# Mutations in a minibinder against cytosine deaminase

Target, cytosine deaminase: MAYSIFGGSLPIDDQSIIPTRKTSRAGSTIVHPRGSTSGSISMSHVSPITHAPFMAEAIAEARAGLAEGGIPIGCVLVRNNQVIARGHNRRIQRNSVILHAEMDCLESGGRQTAAFYKECTLYTTLSPCAMCSGAIRLYGIPRVVIGDNKTFHGDEAILKTNHVQIDVLDSKACQELLGNYIKENHSIWYEDIGRDTH

Starting binder: MKAQLIRLYRRLRAARRPDEIQRLIAASIAYLYRALAVGLVTPGDSRELSRLAARFRKFKKQGGSERALKALARDVMRLLLEVERS

Backbone model:
Amino acid sequence: MAYSIFGGSLPIDDQSIIPTRKTSRAGSTIVHPRGSTSGSISMSHVSPITHAPFMAEAIAEARAGLAEGGIPIGCVLVRNNQVIARGHNRRIQRNSVILHAEMDCLESGGRQTAAFYKECTLYTTLSPCAMCSGAIRLYGIPRVVIGDNKTFHGDEAILKTNHVQIDVLDSKACQELLGNYIKENHSIWYEDIGRDTH
Amino acid sequence: MKAQLIRLYRRLRAARRPDEIQRLIAASIAYLYRALAVGLVTPGDSRELSRLAARFRKFKKQGGSERALKALARDVMRLLLEVERS
Repeated sequence: MAYSIFGGSLPIDDQSIIPTRKTSRAGSTIVHPRGSTSGSISMSHVSPITHAPFMAEAIAEARAGLAEGGIPIGCVLVRNNQVIARGHNRRIQRNSVILHAEMDCLESGGRQTAAFYKECTLYTTLSPCAMCSGAIRLYGIPRVVIGDNKTFHGDEAILKTNHVQIDVLDSKACQELLGNYIKENHSIWYEDIGRDTH
Repeated sequence: MKAQLIRLYRRLRAARRPDEIQRLIAASIAYLYRALAVGLVTPGDSRELSRLAARFRKFKKQGGSERALKALARDVMRLLLEVERS
């Protein structure tokens, strides 16, 4: 059982090489206003790029993690309307205590300057914990879009106090994906957020 | 994306050991979800992907025969080709 999970440097985990580049090239289709035009008018005044295509890619990372046997939390980093990095929680796959989706995503993007990160938006399927919020703050990422902050509510207040723009999408897909995992894997989930069961 | 779909197909076809087959099924399902997110997977293939992912999760949870694992691998291989051709 465990070795099949940890067999893990196979091509499926070269996402930064293949999916990121293809996702970046697919940037010509990333503006799918169709998905983000749910009728909300409040955001149209600023005319921001819609979040739906990028959250869909973060959700795809969560599903990729689940297929590998891991916790289904995914993340993508977007710059200039292109996904430049992607990752997912690898606690199970890599026997890791630090590779939350955001950390895996940032690592897959390689070394970048502060100026680079200032142009980025981070899309994550779950509200970022204290560790990941620290990385977001350290590197000066100014915008975070969150799929689900109901299953777990992380350090959003600290991020806002530090001038990080937070948008929460209340994504049912994100909520259901993680919620269903937790029902069958309660102890792994509490392990991942640093808490005792009960 | 199409080149990697074919590479996964070829590797899965060549795999003999159960642990390698399981890793390649996981890799293939993961990659197919990424293809879905960028619009390369039809609705029909998306439903098949979901069914295969559920079968694989059940196999990992409950175990199963080598025959069942190879049947799942063949269905994943078929889907890789379908998406590659679309």

Every structure and every effect on binding here is computed, not measured.

## Arg57→Leu

Q: What happens when leucine replaces Arg57 in binder helix 3?

A: Arg57→Leu is predicted to be severely damaging. Arginine rests against target Leu66, so a hydrophobic replacement seems plausible, but the mutant cannot be placed reliably on the target.

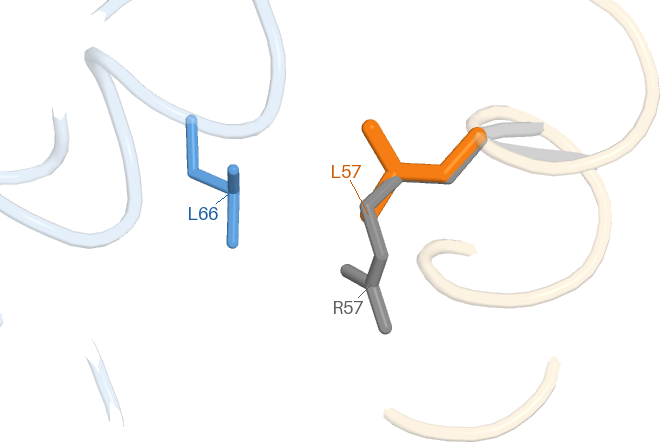
Arg57→Leu on the earlier pose, with the old side chain gray, the new one orange and target Leu66 blue. Each close-up shows one of several predicted models, with close polar atoms joined by dashes; the text counts only contacts that most of the models share.

## Lys60→Trp

Q: How does tryptophan fare at position 60 of binder helix 3?

A: Computed binding drops sharply with Lys60→Trp. Lysine only grazes target Ala67 and Glu68, and the mutant has no dependable pose. A bulky, uncharged ring may fit poorly beside that acidic residue.

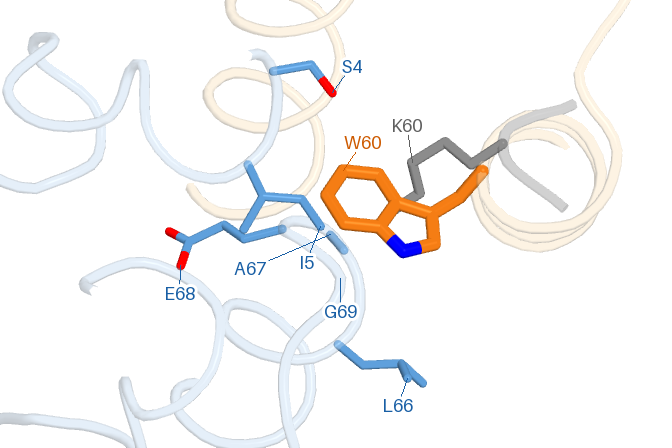
Lys60→Trp on the earlier pose, near target Leu66, Ala67 and Glu68.

## Lys61→Ala

Q: What if the binder's neighboring Lys61 is trimmed to alanine?

A: Lys61→Ala greatly underperforms the incumbent in silico. The pose shifts, but neither residue touches the target consistently, so contacts leave the loss unexplained.

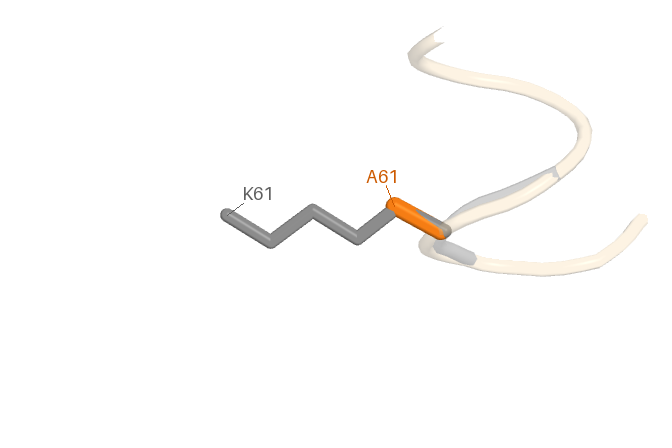
Lys61→Ala, with the old binder on the new pose and no target residue nearby.

## Arg57→Met

Q: How does long, flexible methionine compare with the binder's Arg57?

A: Arg57→Met is computed to be highly unfavorable. As with leucine, no reliable pose emerges, suggesting that hydrophobicity alone cannot replace arginine beside target Leu66.

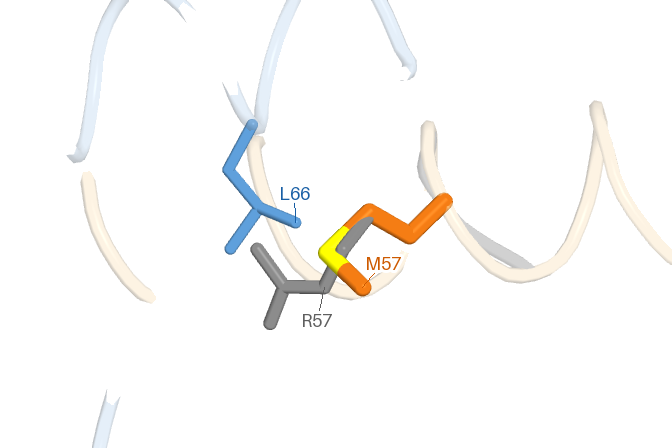
Arg57→Met on the earlier pose, beside target Leu66.

## Arg23→Glu

Q: What does reversing the charge of Arg23 in binder helix 2 do?

A: Arg23→Glu is predicted to be neutral. The binder shifts, but neither side chain holds a target contact. The starting design remains the incumbent.

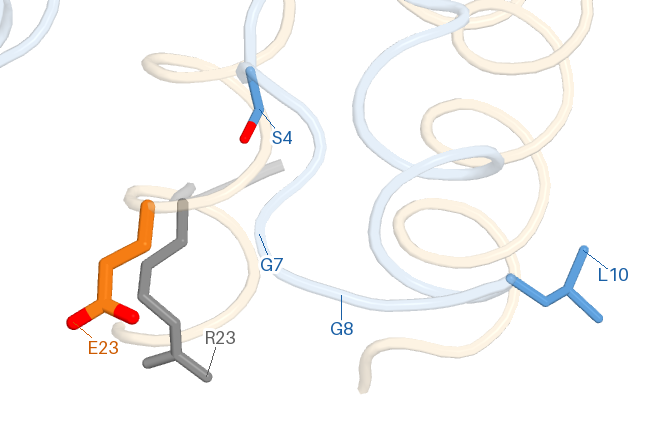
Arg23→Glu near target Ser4, Gly7, Gly8 and Leu10.

## Ala30→Ser

Q: What follows from giving Ala30, in binder helix 2, serine's hydroxyl?

A: Ala30→Ser is predicted to be strongly deleterious. Alanine brushes target Ala64, whereas the mutant's placement is uncertain. A hydroxyl may be costly to bury against that nonpolar residue.

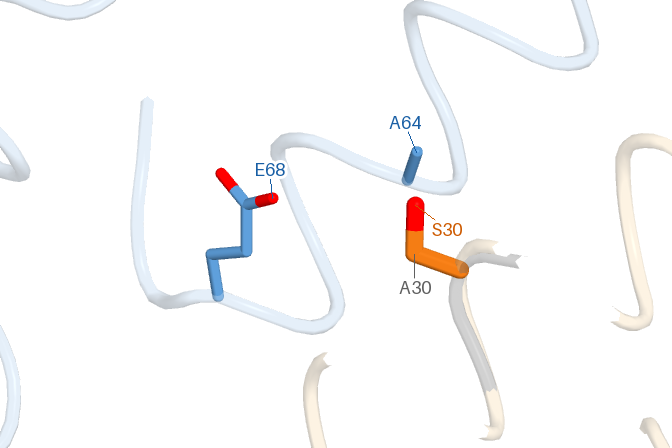
Ala30→Ser on the earlier pose, near target Ala64 and Glu68.

## Met1→Gln

Q: How does glutamine fare in place of Met1, in the binder's N-terminal loop?

A: Met1→Gln far outperforms the start in silico and becomes the incumbent. Methionine has no lasting contact, while glutamine lightly touches target Gln15. That hardly explains the gain, which may instead reflect the different pose the binder adopts.

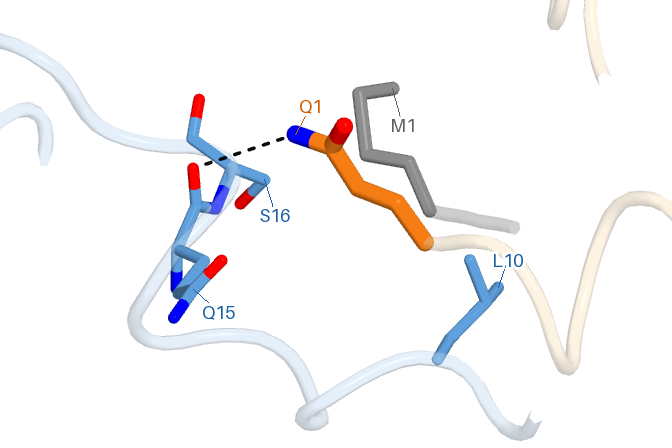
Met1→Gln near target Leu10, Gln15 and Ser16, with the old binder on the new pose.

## Tyr31→Leu, Leu36→Glu and Lys61→Thr

Q: What do Tyr31→Leu and Leu36→Glu in binder helix 2 do alongside Lys61→Thr in helix 3?

A: Computed binding goes up, and all three join Met1→Gln in the incumbent. Positions 31 and 36 lack stable target contacts before and after. Lys61, which by now forms a salt bridge with target Glu184, gives way to a threonine that skims target Gly69. The pose changes again, and no single mutation can be credited.

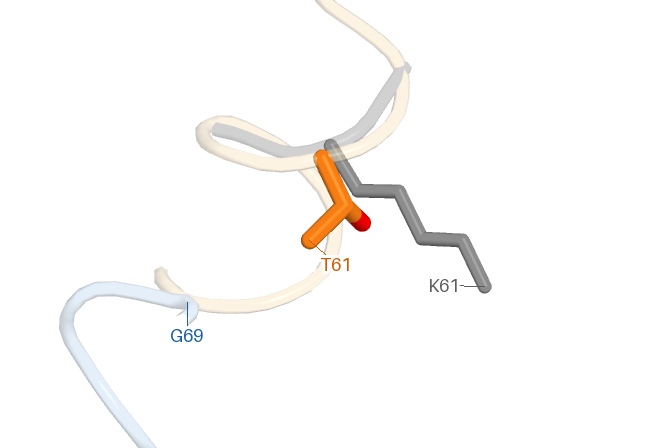
Lys61→Thr beside target Gly69, with the old binder on the new pose.

## Gln4→Glu, Arg23→Glu and Ala27→Leu

Q: What if Gln4→Glu in binder helix 1 accompanies Arg23→Glu and Ala27→Leu in helix 2?

A: The combination is predicted to be tolerated, without gain, and is not kept. None of these positions engages the target steadily in either design. The pose shifts, and binder Arg34 loses its salt bridge to target Glu61.

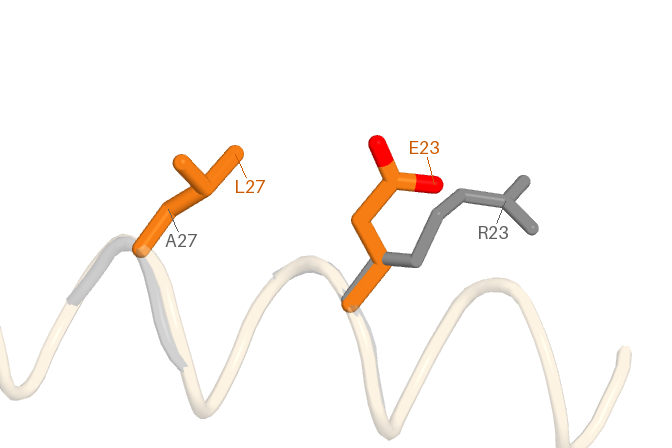
Arg23→Glu and Ala27→Leu, with the old binder on the new pose and no target residue nearby.

## Arg11→Glu, Arg34→Lys and Phe56→Asp

Q: How do Arg11→Glu, Arg34→Lys and Phe56→Asp, in binder helices 1, 2 and 3 respectively, fare together?

A: This mutant is computed to be highly unfavorable. In its changed pose, position 11 still makes no regular contact. Lys34 keeps the salt bridge to target Glu61 but loses arginine's packing against target Arg86, along with the close approach of like charges. Asp56 merely grazes target Ala67, where phenylalanine packs. Either packing loss could contribute, but neither is isolated.

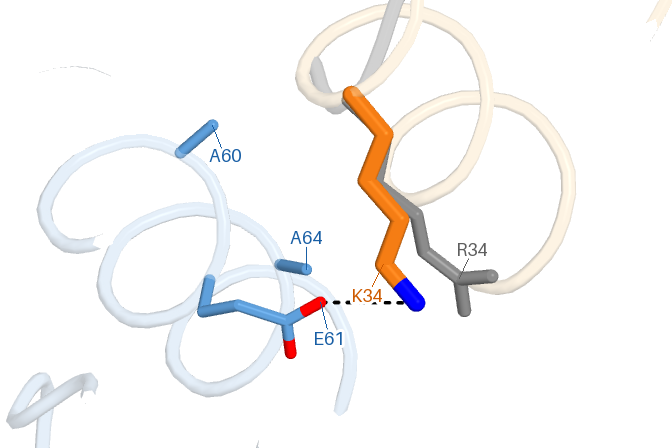
Arg34→Lys near target Ala60, Glu61 and Ala64, with the old binder on the new pose.

## Phe56→Trp

Q: What does enlarging Phe56 to tryptophan in binder helix 3 do?

A: Phe56→Trp underperforms the incumbent in silico. In a different pose, packing against target Ala67 is exchanged for a hydrogen bond to its backbone. Phenylalanine's nonpolar fit on this small residue may be worth more.

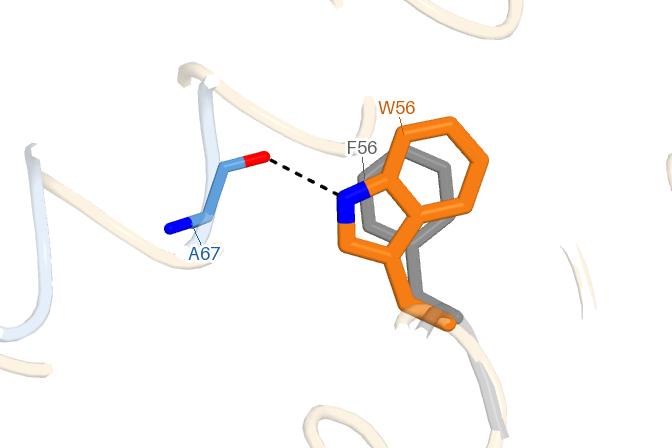
Phe56→Trp beside target Ala67, with the old binder on the new pose.

## Arg57→Gln

Q: How does polar, uncharged glutamine compare with the binder's Arg57?

A: Computed binding goes down with Arg57→Gln. Arginine now lies against target Leu66 and Ala67, with a backbone-to-backbone hydrogen bond to Ala67. Glutamine retains only the Leu66 contact. As the pose shifts, binder Tyr33, Arg34 and Phe56 lose packing against target Ala64, Arg86 and Ala67, respectively. New contacts from binder Ala26, Ile29 and Ala30 apparently do not compensate.

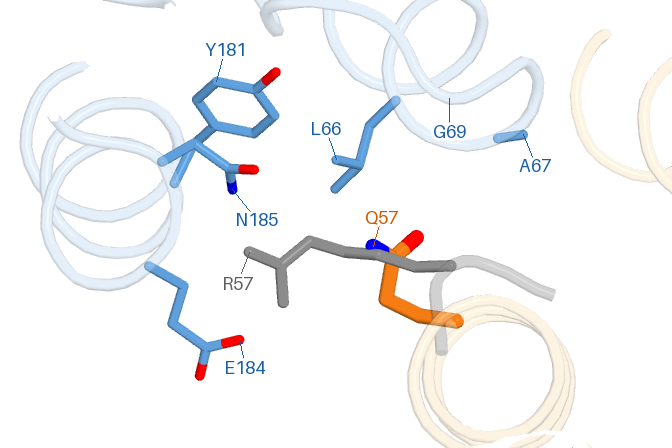
Arg57→Gln near target Leu66, Ala67, Tyr181 and Glu184.

## Gln4→Tyr

Q: What happens when tyrosine replaces Gln4 in binder helix 1?

A: Gln4→Tyr is predicted to be neutral, so the incumbent stays. Unlike glutamine, tyrosine settles against target Ile17 and Ile18. Meanwhile binder Arg34 gains contact with target Asp14 but loses its bridge to target Glu61. These changes may cancel out.

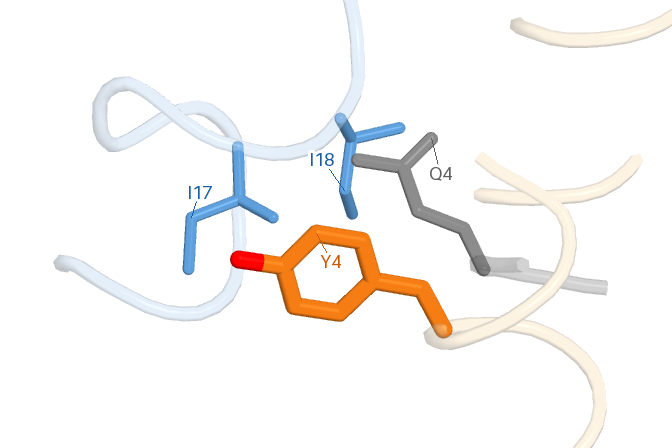
Gln4→Tyr beside target Ile17 and Ile18.

## Gln4→Glu

Q: What does Gln4→Glu do to the binder on its own?

A: Computed binding is essentially unchanged, and the mutation is not kept. Neither residue maintains a target contact. The bridge from binder Arg34 to target Glu61 again disappears as the pose shifts, suggesting that it is dispensable.

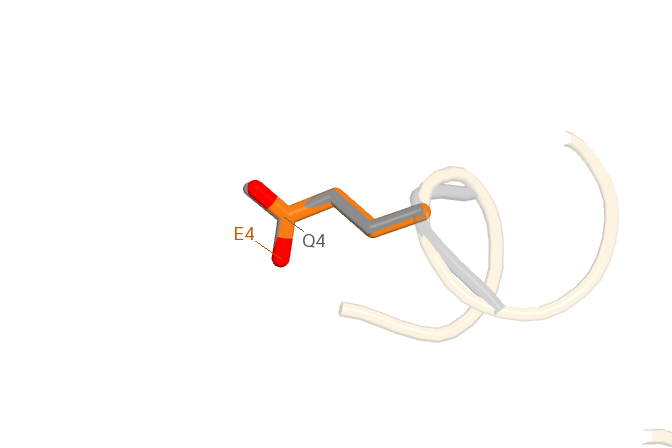
Gln4→Glu, with the old binder on the new pose and no target residue nearby.

## Arg23→Glu, Arg34→Lys and Lys60→Gln

Q: What results from combining Arg23→Glu and Arg34→Lys in binder helix 2 with Lys60→Gln in helix 3?

A: Together they are predicted to be severely damaging. Position 23 remains unengaged, and Lys34 bridges to target Glu61 without packing against target Arg86. Gln60 trades lysine's contact with target Glu68 for a hydrogen bond to the target's Ala67 backbone. Binder Tyr33 and Ala37 lose packing in the shifted pose, while Ile29, Ala30 and Val38 gain some. The loss cannot be assigned to one mutation.

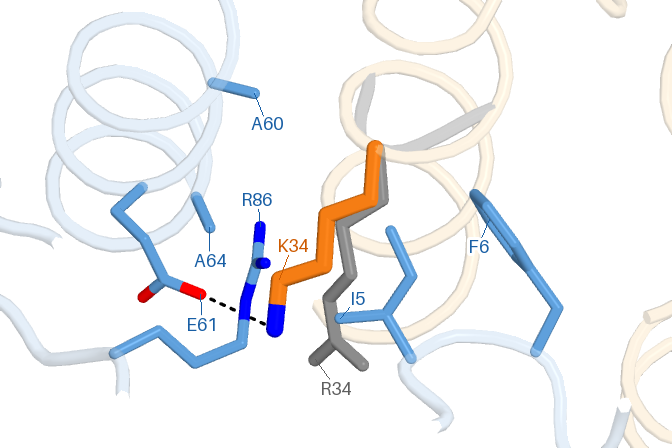
Arg34→Lys near target Glu61, Ala64 and Arg86, with the old binder on the new pose.

## Arg23→Glu

Q: How does Arg23→Glu alone affect the present incumbent?

A: It is predicted to be tolerated but brings no gain and is not kept. Neither residue contacts the target persistently, although the pose shifts. This points to Arg34→Lys, Lys60→Gln or both as the likelier cause of the previous loss.

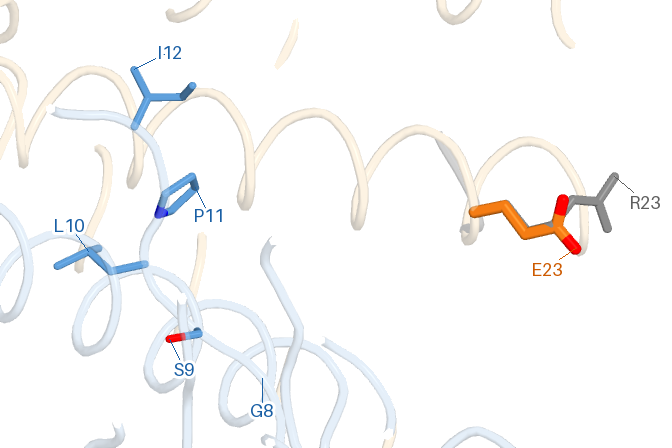
Arg23→Glu near target Gly8 through Ile12.

## Arg57→Gly

Q: What if glycine replaces the binder's Arg57?

A: Arg57→Gly is predicted to be strongly deleterious. The contacts with target Leu66 and Ala67 vanish, including the backbone hydrogen bond. Binder Tyr33, Phe56 and Lys60 also lose packing, while Ile29, Ala30 and Val38 gain some. Glycine's flexibility may additionally weaken helix 3.

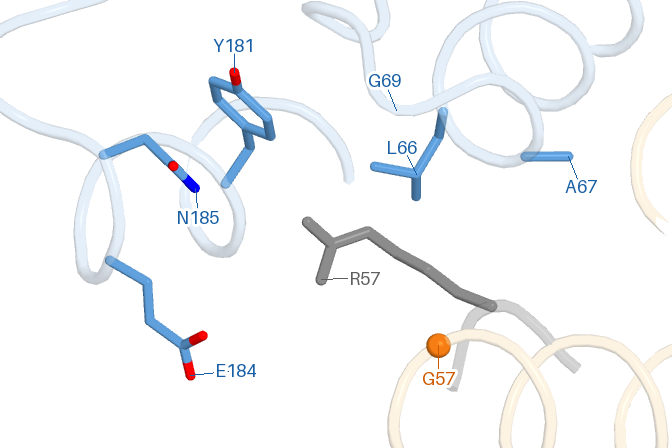
Arg57→Gly near target Leu66, Ala67, Tyr181 and Glu184.

## The resulting design

The best design carries Met1→Gln, Tyr31→Leu, Leu36→Glu and Lys61→Thr. It far outperforms the start in silico, and its interface is confidently predicted.

Final binder: QKAQLIRLYRRLRAARRPDEIQRLIAASIALLYRAEAVGLVTPGDSRELSRLAARFRKFKTQGGSERALKALARDVMRLLLEVERS

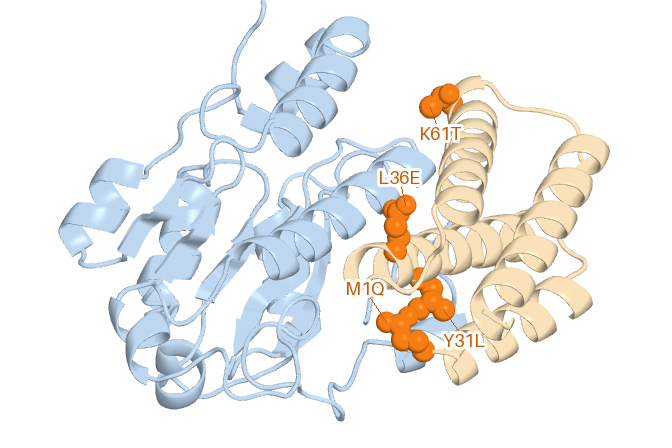
The final complex, with the target pale blue, the binder pale orange and the mutated side chains as orange spheres.

## What this target wants

The predictions favor a binder that covers the alanine-rich target helix from Ala56 to Glu68. In binder helix 2, aromatic Tyr33 lies across target Ala60, Arg63 and Ala64, and small Ala37 meets target Ala56 and Glu57, though neither position is varied here. Binder Arg34 pairs with target Glu61 and packs against target Arg86 despite their like charges. Arginine looks safer than lysine there, although lysine appears only in combinations.

In binder helix 3, the predictions favor phenylalanine at 56 against target Ala67, arginine at 57 against target Leu66 and Ala67, and lysine at 60 against target Glu68. Arg57 is best supported, since leucine, methionine, glutamine and glycine all lower computed binding.

Elsewhere on the binder, the predictions favor glutamine over methionine at 1 and tolerate the substitutions tried at 4 and 23. They argue against tryptophan at 56 or 60, serine at 30 and alanine at 61.